Substitutions in an antibody Fv modelled against a TUDOR domain-containing protein

The target was the hypervirulence associated protein TUDOR domain-containing protein.

Target sequence: MSQQSQPELQEGEKVAWKFGAGKAVGHVDHKLTEPTKVGSRTYKASEENPKYLVQSDKSGGKAAHNPDKLEKLED

Starting Fv, with heavy chain (HC) and light chain (LC) each numbered sequentially: VH: QVQLKESGPGLVAPSQSLSITCTVSGFSLTNYDINWVRQPPEKGLEWLGMIDSDGDTIYNSALKSRLSITKDNSKSQVFLKMNSLQTDDTARYYCAMESISRELQYWGQGTLVTVSA VL: NIMMTQSPSSLAVSAGEKVTMSCKSSQSLDQNPEVVGPLAWYQQKPGQSPKLLIYWVSNRESGVPDRFTGSGSGTDFTLTINSVQTEDLAVYYCHQSLYEVTFGGGTKLEIK

The predicted pose of the binder on its target:
């Protein structure tokens, strides 16, 4: 069953994600459609299973997340 | 419209187990976390634990040996089980939806559980 | 485990007055640089379920009147009601979500 798509996230969009029990806020850096190394970790993104690289507004740290783990924030 | 509704046994004897079902509508359990919170009569709120969209759980460390939270995504149901009940487990039990951009945004009306001989 | 202490435990004011209530955590809520302010406020009117008022320290939930403001950082947080209305009769709970979730003991607001 195909998932009904949400709007694709754009570069620079403000997003939130879970960080442990807490919440982090940052911005989308870009979409990943192939295996990508970020710091010491490799994220297994593909065209079929894309991820988004995000950057924390507070720490500047980067990580990749599946689209369903990110929520677009307004303003 | 987001709704959560708890259904429980009402009255439970001491030393027995509690099972409560939270039935949700208006959202998918694959996208949101469900938290359990209880409130003894005329007292404050106590967080019990949560189950995330992936089915992973976090429990209140003081209660974790007695708690089990599970879910059935296809039935839109979340289950709380608590073992070894005592009278001080008497409370109104709530389930609440946690969204990524909010905290406990939507709450059920709660179900009263009385632990009495 | 982070303890949350609310004060006062109760207060009574006349409609139109300004109310300030305190929530203090046993540890700083700023200690994790990845986490936004993990502090929320809930309103529980008599006979009702709690309702989210303020999330992430100072953001009002949809439909919450602008007379409600949240502020604070570190260990010290405040909920302010600028001009109390009769419908604001409730118990107000703070809650932290840095690691485990814990609630404060509540502040009961009564209207004279």

All structures, and all gains, losses and neutral effects described here, were estimated by computation rather than measured.

The first variant, LC P33N+V35T+V36D, was predicted to destabilize the complex greatly relative to the starting design. In CDR-L1, Pro33 had only grazed target Lys58 and Ser59, while Val35 lay against Gly22 and made a backbone hydrogen bond to Lys58. Val36 had paired its backbone with that of target Lys23 and packed on Lys23 and Val25. The variant could not be placed reliably, but polar side chains may have suited this strand surface less well than the valines.

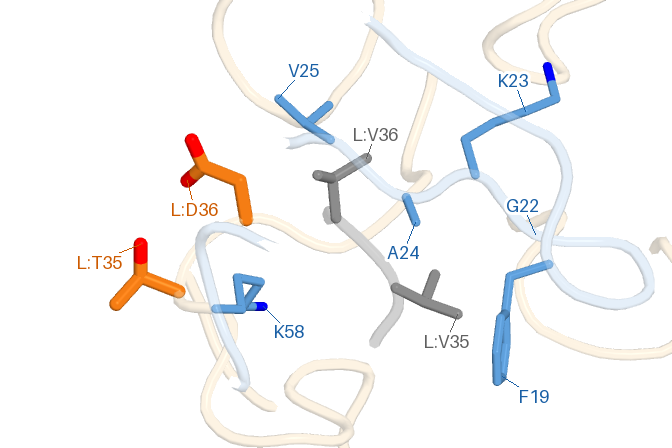
LC V36D and V35T, overlaid on the earlier pose near target Gly22, Lys23, Val25 and Lys58, with old side chains gray, new ones orange and target residues blue. In every panel, a dashed line is a polar contact in that particular model; only those that persist from model to model count as bonds in the text.

HC S99W was also predicted to destabilize the complex. Ser99, in CDR-H3, had formed a backbone hydrogen bond to target Lys23. No dependable pose emerged with tryptophan, whose bulky ring may have kept the loop from approaching as closely.

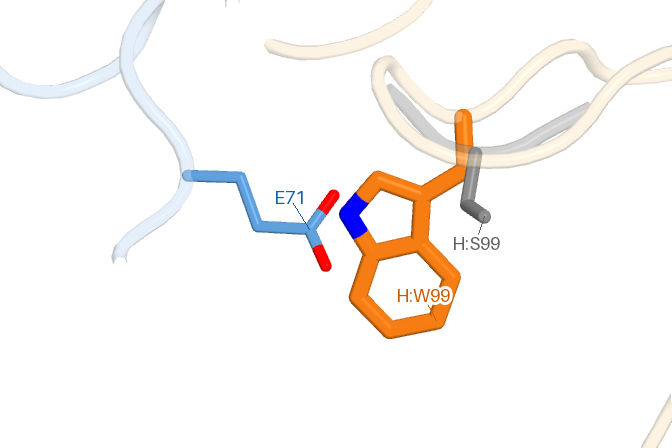
HC S99W with target Glu71.

For HC D54T+S101K, a large destabilization was predicted. Asp54, in CDR-H2, had made a salt bridge with target Lys69, and Ser101, in CDR-H3, had packed and hydrogen-bonded against target Glu71. Threonine could not retain the salt bridge. Lysine might have complemented Glu71 in charge, but the binding geometry was unresolved and neither substitution could be judged alone.

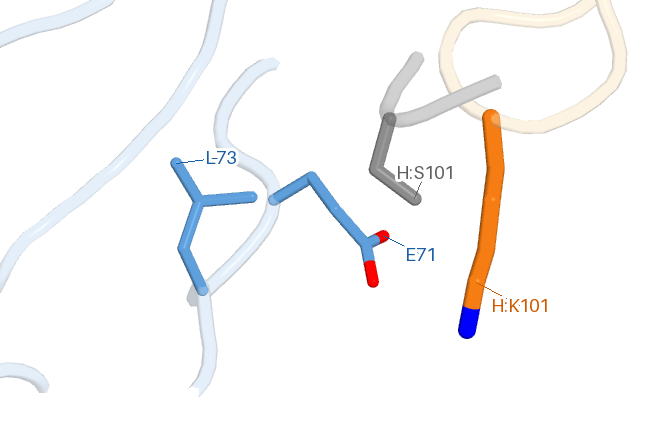
HC S101K with target Glu71 and Leu73.

LC E34T+V36Q was predicted to destabilize the complex. Glu34, in CDR-L1, had rested on target Phe19 and hydrogen-bonded to Ser56 and Ser59. Threonine probably lacked the reach for both serines, while glutamine put a flexible polar group where Val36 had met target Lys23 and Val25. No trustworthy pose was available to check either idea.

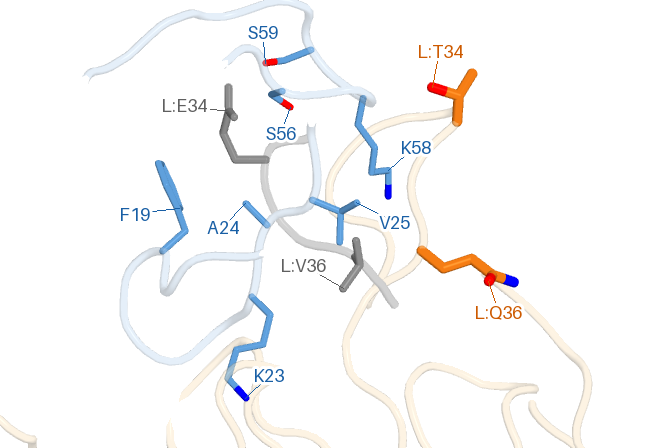
LC E34T and V36Q, overlaid on the earlier pose near target Phe19, Lys23, Val25, Ser56 and Ser59.

On its own, LC E34G was predicted to destabilize the complex. Glycine offered nothing to pack on target Phe19 or to accept hydrogen bonds from Ser56 and Ser59, and it may have loosened the loop. Although the pose was uncertain, this single substitution pointed to a real role for Glu34 in the model.

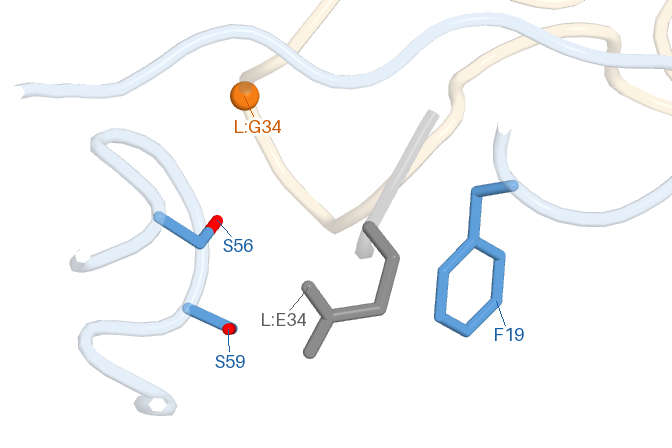
LC E34G, overlaid on the earlier pose near target Phe19, Ser56 and Ser59.

Combining HC I100L+LC V36T led to a predicted destabilization. Ile100, in CDR-H3, had packed against target Ala16, Trp17, Lys69 and Glu71, with a backbone hydrogen bond to Glu71. Leucine moved the branch point of the side chain, and threonine exchanged a methyl of LC Val36 for a hydroxyl. The variant had no reliable placement, suggesting that at least one site was sensitive to a modest change in shape or polarity.

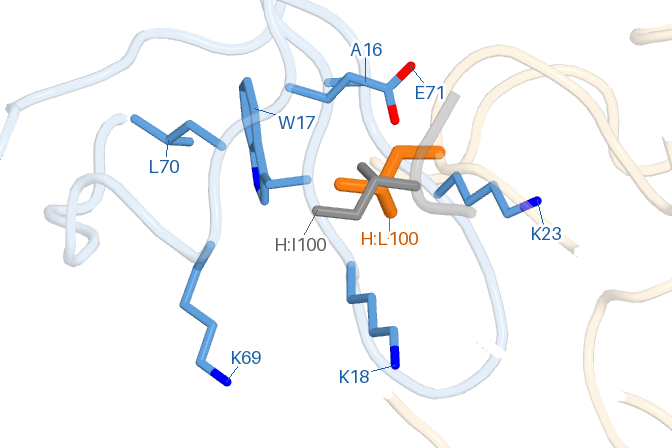
HC I100L with target Ala16, Trp17, Lys69 and Glu71.

HC S53T+R102G+LC L98R was predicted to destabilize the complex markedly. HC Ser53, in CDR-H2, had hydrogen-bonded to target Lys69, and HC Arg102, in CDR-H3, had made a backbone hydrogen bond to Lys23. LC Leu98, in CDR-L3, had merely brushed target Ala21 and Gly22. The new contacts could not be established. Added flexibility in CDR-H3 or a new positive charge near a lysine-rich surface were possible causes.

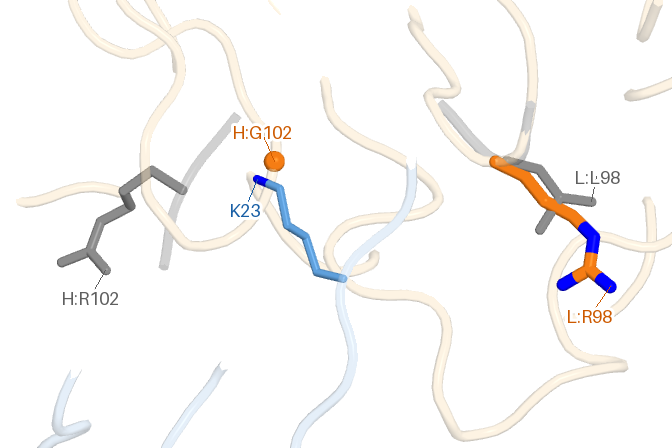
LC L98R and HC R102G, overlaid on the earlier pose near target Lys23.

HC R102I+E103P+LC N32H was predicted to stabilize the complex greatly. In CDR-H3, Ile102 gave up the arginine's backbone hydrogen bond and only skimmed target Lys23, whereas Pro103 packed on that lysine, which Glu103 had hardly reached. In CDR-L1, His32 turned a marginal contact with target Phe19 into packing and added a backbone hydrogen bond to Lys58. HC Met50 gained packing on target Ala21, and HC Ile58 on Gly20 and Ala21. HC Ile100 lost its backbone bond to target Glu71, HC Ser101 its packing on Glu71, and LC Val36 its packing on Lys23. A ring against Phe19, a stiffer CDR-H3 and one less positive charge near Lys23 could each have helped. All three substitutions were carried forward as the running best.

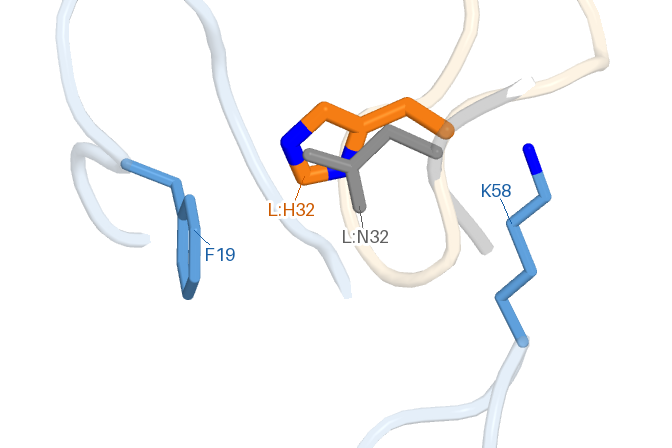
LC N32H with target Phe19 and Lys58.

HC N31S+LC G37D was predicted to stabilize the complex further. HC Asn31, in CDR-H1, had packed on target Gln3, but serine made no persistent contact, and neither did glycine or aspartate at LC position 37 in CDR-L1. Elsewhere, LC Ser97 gained a main-chain hydrogen bond with target Gly22, and LC Val36 lost its packing on Ala24. Direct contacts did not explain the gain, which may have reflected a shift in the loops or better overall charge complementarity. This variant became the running best.

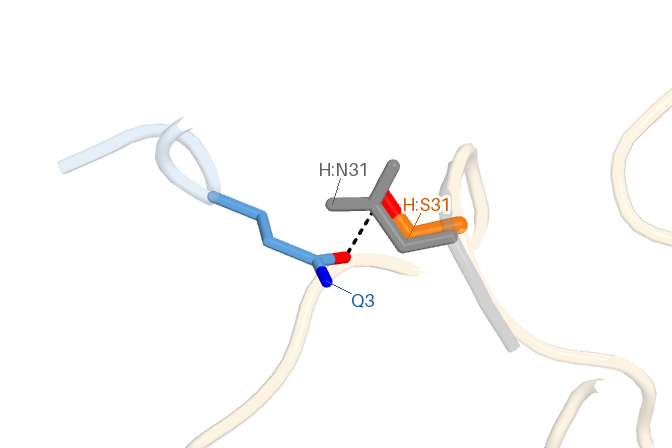
HC N31S with target Gln3.

A large destabilization of the complex was predicted for LC P33T+Y99N+V101L. Pro33 had lain at the fringe of target Lys58 and Ser59, while Tyr99 and Val101, in CDR-L3, had made only faint contact with target Ala21. Such slight contacts did not account for the result, and the variant's pose was indeterminate. These residues may instead have maintained the shapes of their loops.

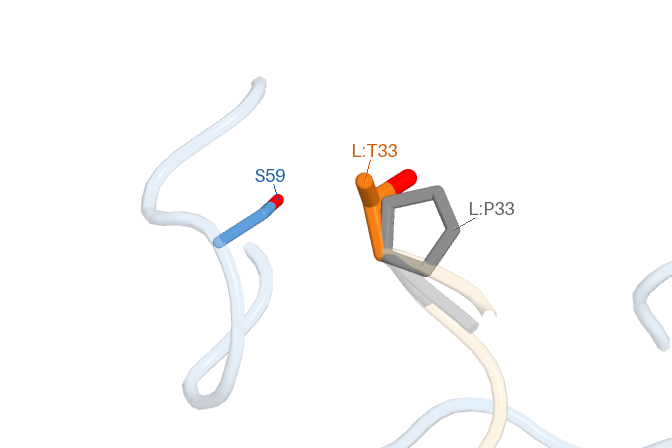
LC P33T with target Ser59.

HC D54Y+LC P33K+V35A was likewise predicted to destabilize the complex strongly. Tyrosine removed the charge that had paired with target Lys69, and lysine replaced the rigid proline close to target Lys58. Alanine shortened LC Val35, which by then packed on both Phe19 and Gly22 of the target. Any of these could have contributed, and no credible pose was obtained.

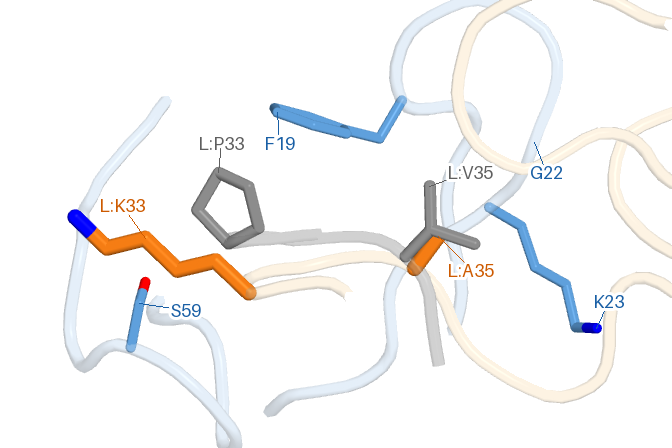
LC V35A and P33K with target Phe19, Gly22, Lys23 and Ser59.

HC S53W+LC W56D was predicted to leave the stability of the complex about unchanged. HC Trp53 packed on target Lys69 in place of the serine's hydrogen bond. In CDR-L2, Asp56 formed a salt bridge with target Lys23, replacing the tryptophan's packing on Ala16, Lys23, Val25 and Leu73. HC Ile100 gained packing on target Lys18, and LC Ser97 on Ala21. However, HC Glu98 lost its salt bridge to Lys23, and HC Ser99 and Ile100 lost their backbone bonds to it. Lys23 thus appeared to have changed partners, with gains and losses roughly cancelling. The running best was retained.

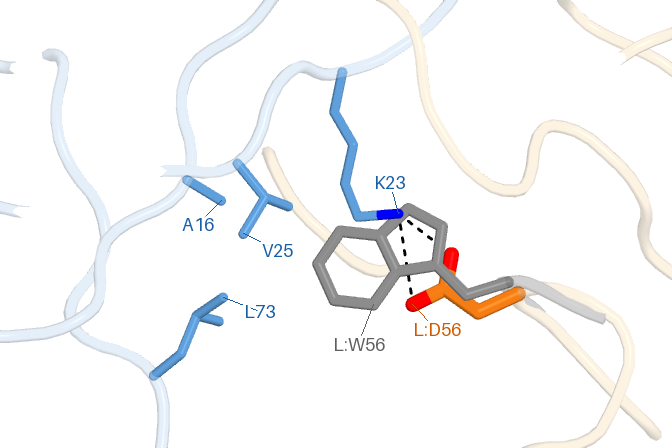
LC W56D with target Ala16, Lys23, Val25 and Leu73.

With HC D54N+LC H32D, the prediction was a large destabilization. Asparagine kept the approximate shape of HC Asp54 but lacked the charge for a salt bridge to target Lys69. Aspartate removed the LC His32 ring that had packed on target Phe19. Both losses were plausible explanations, though the variant could not be positioned with confidence.

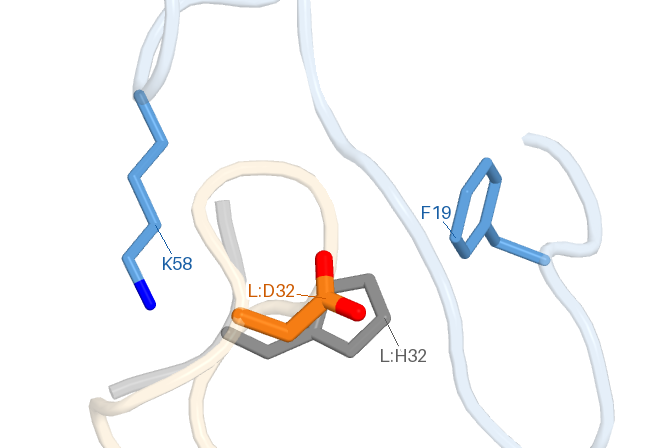
LC H32D with target Phe19 and Lys58.

LC N59T was predicted to stabilize the complex. Neither asparagine nor threonine at this CDR-L2 position made lasting contact with the target, so the contacts offered no explanation. An indirect effect on the loop bearing LC Trp56 was one possibility. The substitution joined the running best.

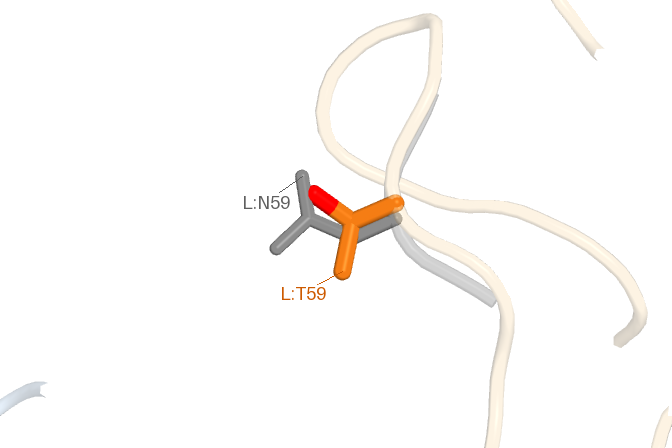
LC N59T, with no target residue close enough to be drawn.

HC S101T+LC E34D was predicted to destabilize the complex greatly. HC Thr101 kept a hydrogen bond to target Glu71 and packed against it, but lost the serine's backbone bond. LC Asp34 preserved the contacts with target Phe19, Ser56 and Ser59. Elsewhere, HC Glu98 no longer packed on target Lys23, nor LC Val36 on Lys58. These small differences did not readily explain so large an effect, although the extra methyl or the shorter acid may have strained its loop.

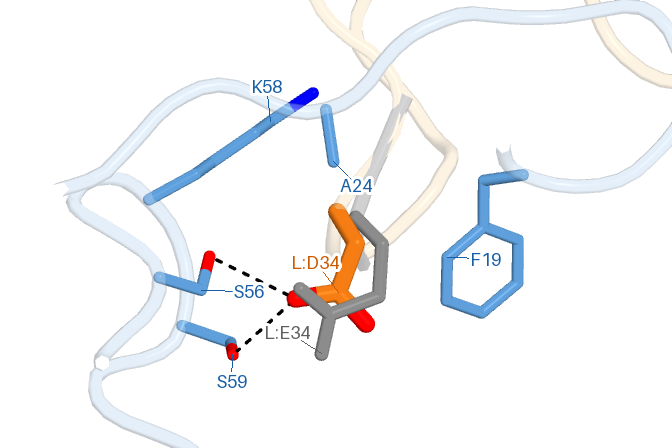
LC E34D with target Phe19, Ser56, Lys58 and Ser59.

HC I102T was predicted to have essentially no effect on stability. Both residues lay at the very edge of contact with target Lys23, suggesting that a fully hydrophobic side chain was not needed here. Ile102 was kept.

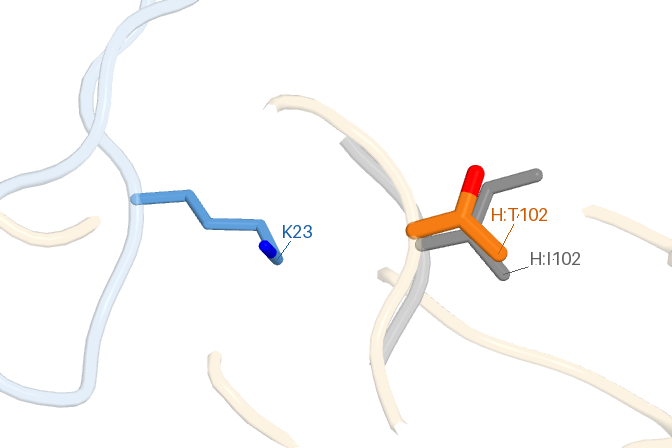
HC I102T with target Lys23.

The best design overall carried HC N31S+R102I+E103P and LC N32H+G37D+N59T. Its interface was modelled with confidence, and its complex was predicted to be much more stable than that of the starting design.

Final sequence: VH: QVQLKESGPGLVAPSQSLSITCTVSGFSLTSYDINWVRQPPEKGLEWLGMIDSDGDTIYNSALKSRLSITKDNSKSQVFLKMNSLQTDDTARYYCAMESISIPLQYWGQGTLVTVSA VL: NIMMTQSPSSLAVSAGEKVTMSCKSSQSLDQHPEVVDPLAWYQQKPGQSPKLLIYWVSTRESGVPDRFTGSGSGTDFTLTINSVQTEDLAVYYCHQSLYEVTFGGGTKLEIK

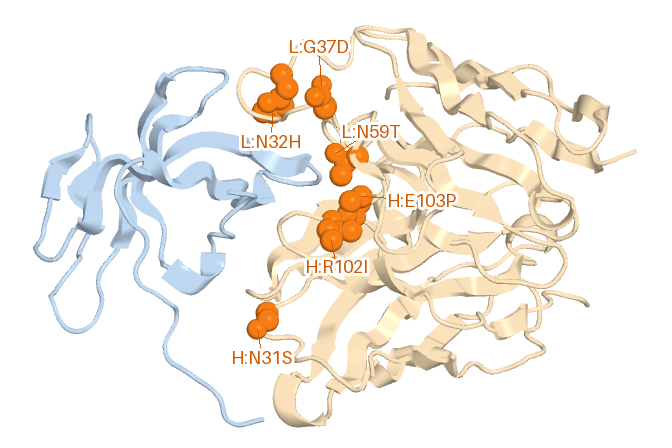
The whole final complex, with the target pale blue, the binder pale orange and side chains that differ from the start as orange spheres.

Overall, the predictions favored a binder that met the target's lysines with acidic groups and followed its strands closely. HC Asp33 and Glu98 paired with target Lys18, Glu98 also with Lys23, and HC Asp54 with Lys69. CDR-H3 was best served by small serines at 99 and 101, hydrogen-bonded to target Lys23 and Glu71, with branched, nonpolar Ile100 on Ala16 and Trp17, and Pro103 against Lys23. In CDR-L1, the favored arrangement placed the His32 ring on target Phe19, a full-length glutamate at 34 toward Ser56 and Ser59, and compact valines at 35 and 36 along the strand from Gly22 to Val25. HC Ile58 covered target Gly20 and Ala21, and LC Trp56 covered Ala16, Val25 and Leu73.

The predictions argued most directly against tryptophan at HC 99 and glycine at LC 34. Every variant that replaced HC Asp54, Ile100 or Ser101, or any of LC residues 33 to 36, was also predicted to destabilize the complex, although most combined several substitutions. There was more latitude at HC 102, which accepted threonine, and at HC 53 and LC 56 when changed together. Positions without direct target contact also deserved attention, as the predicted gain from LC N59T showed.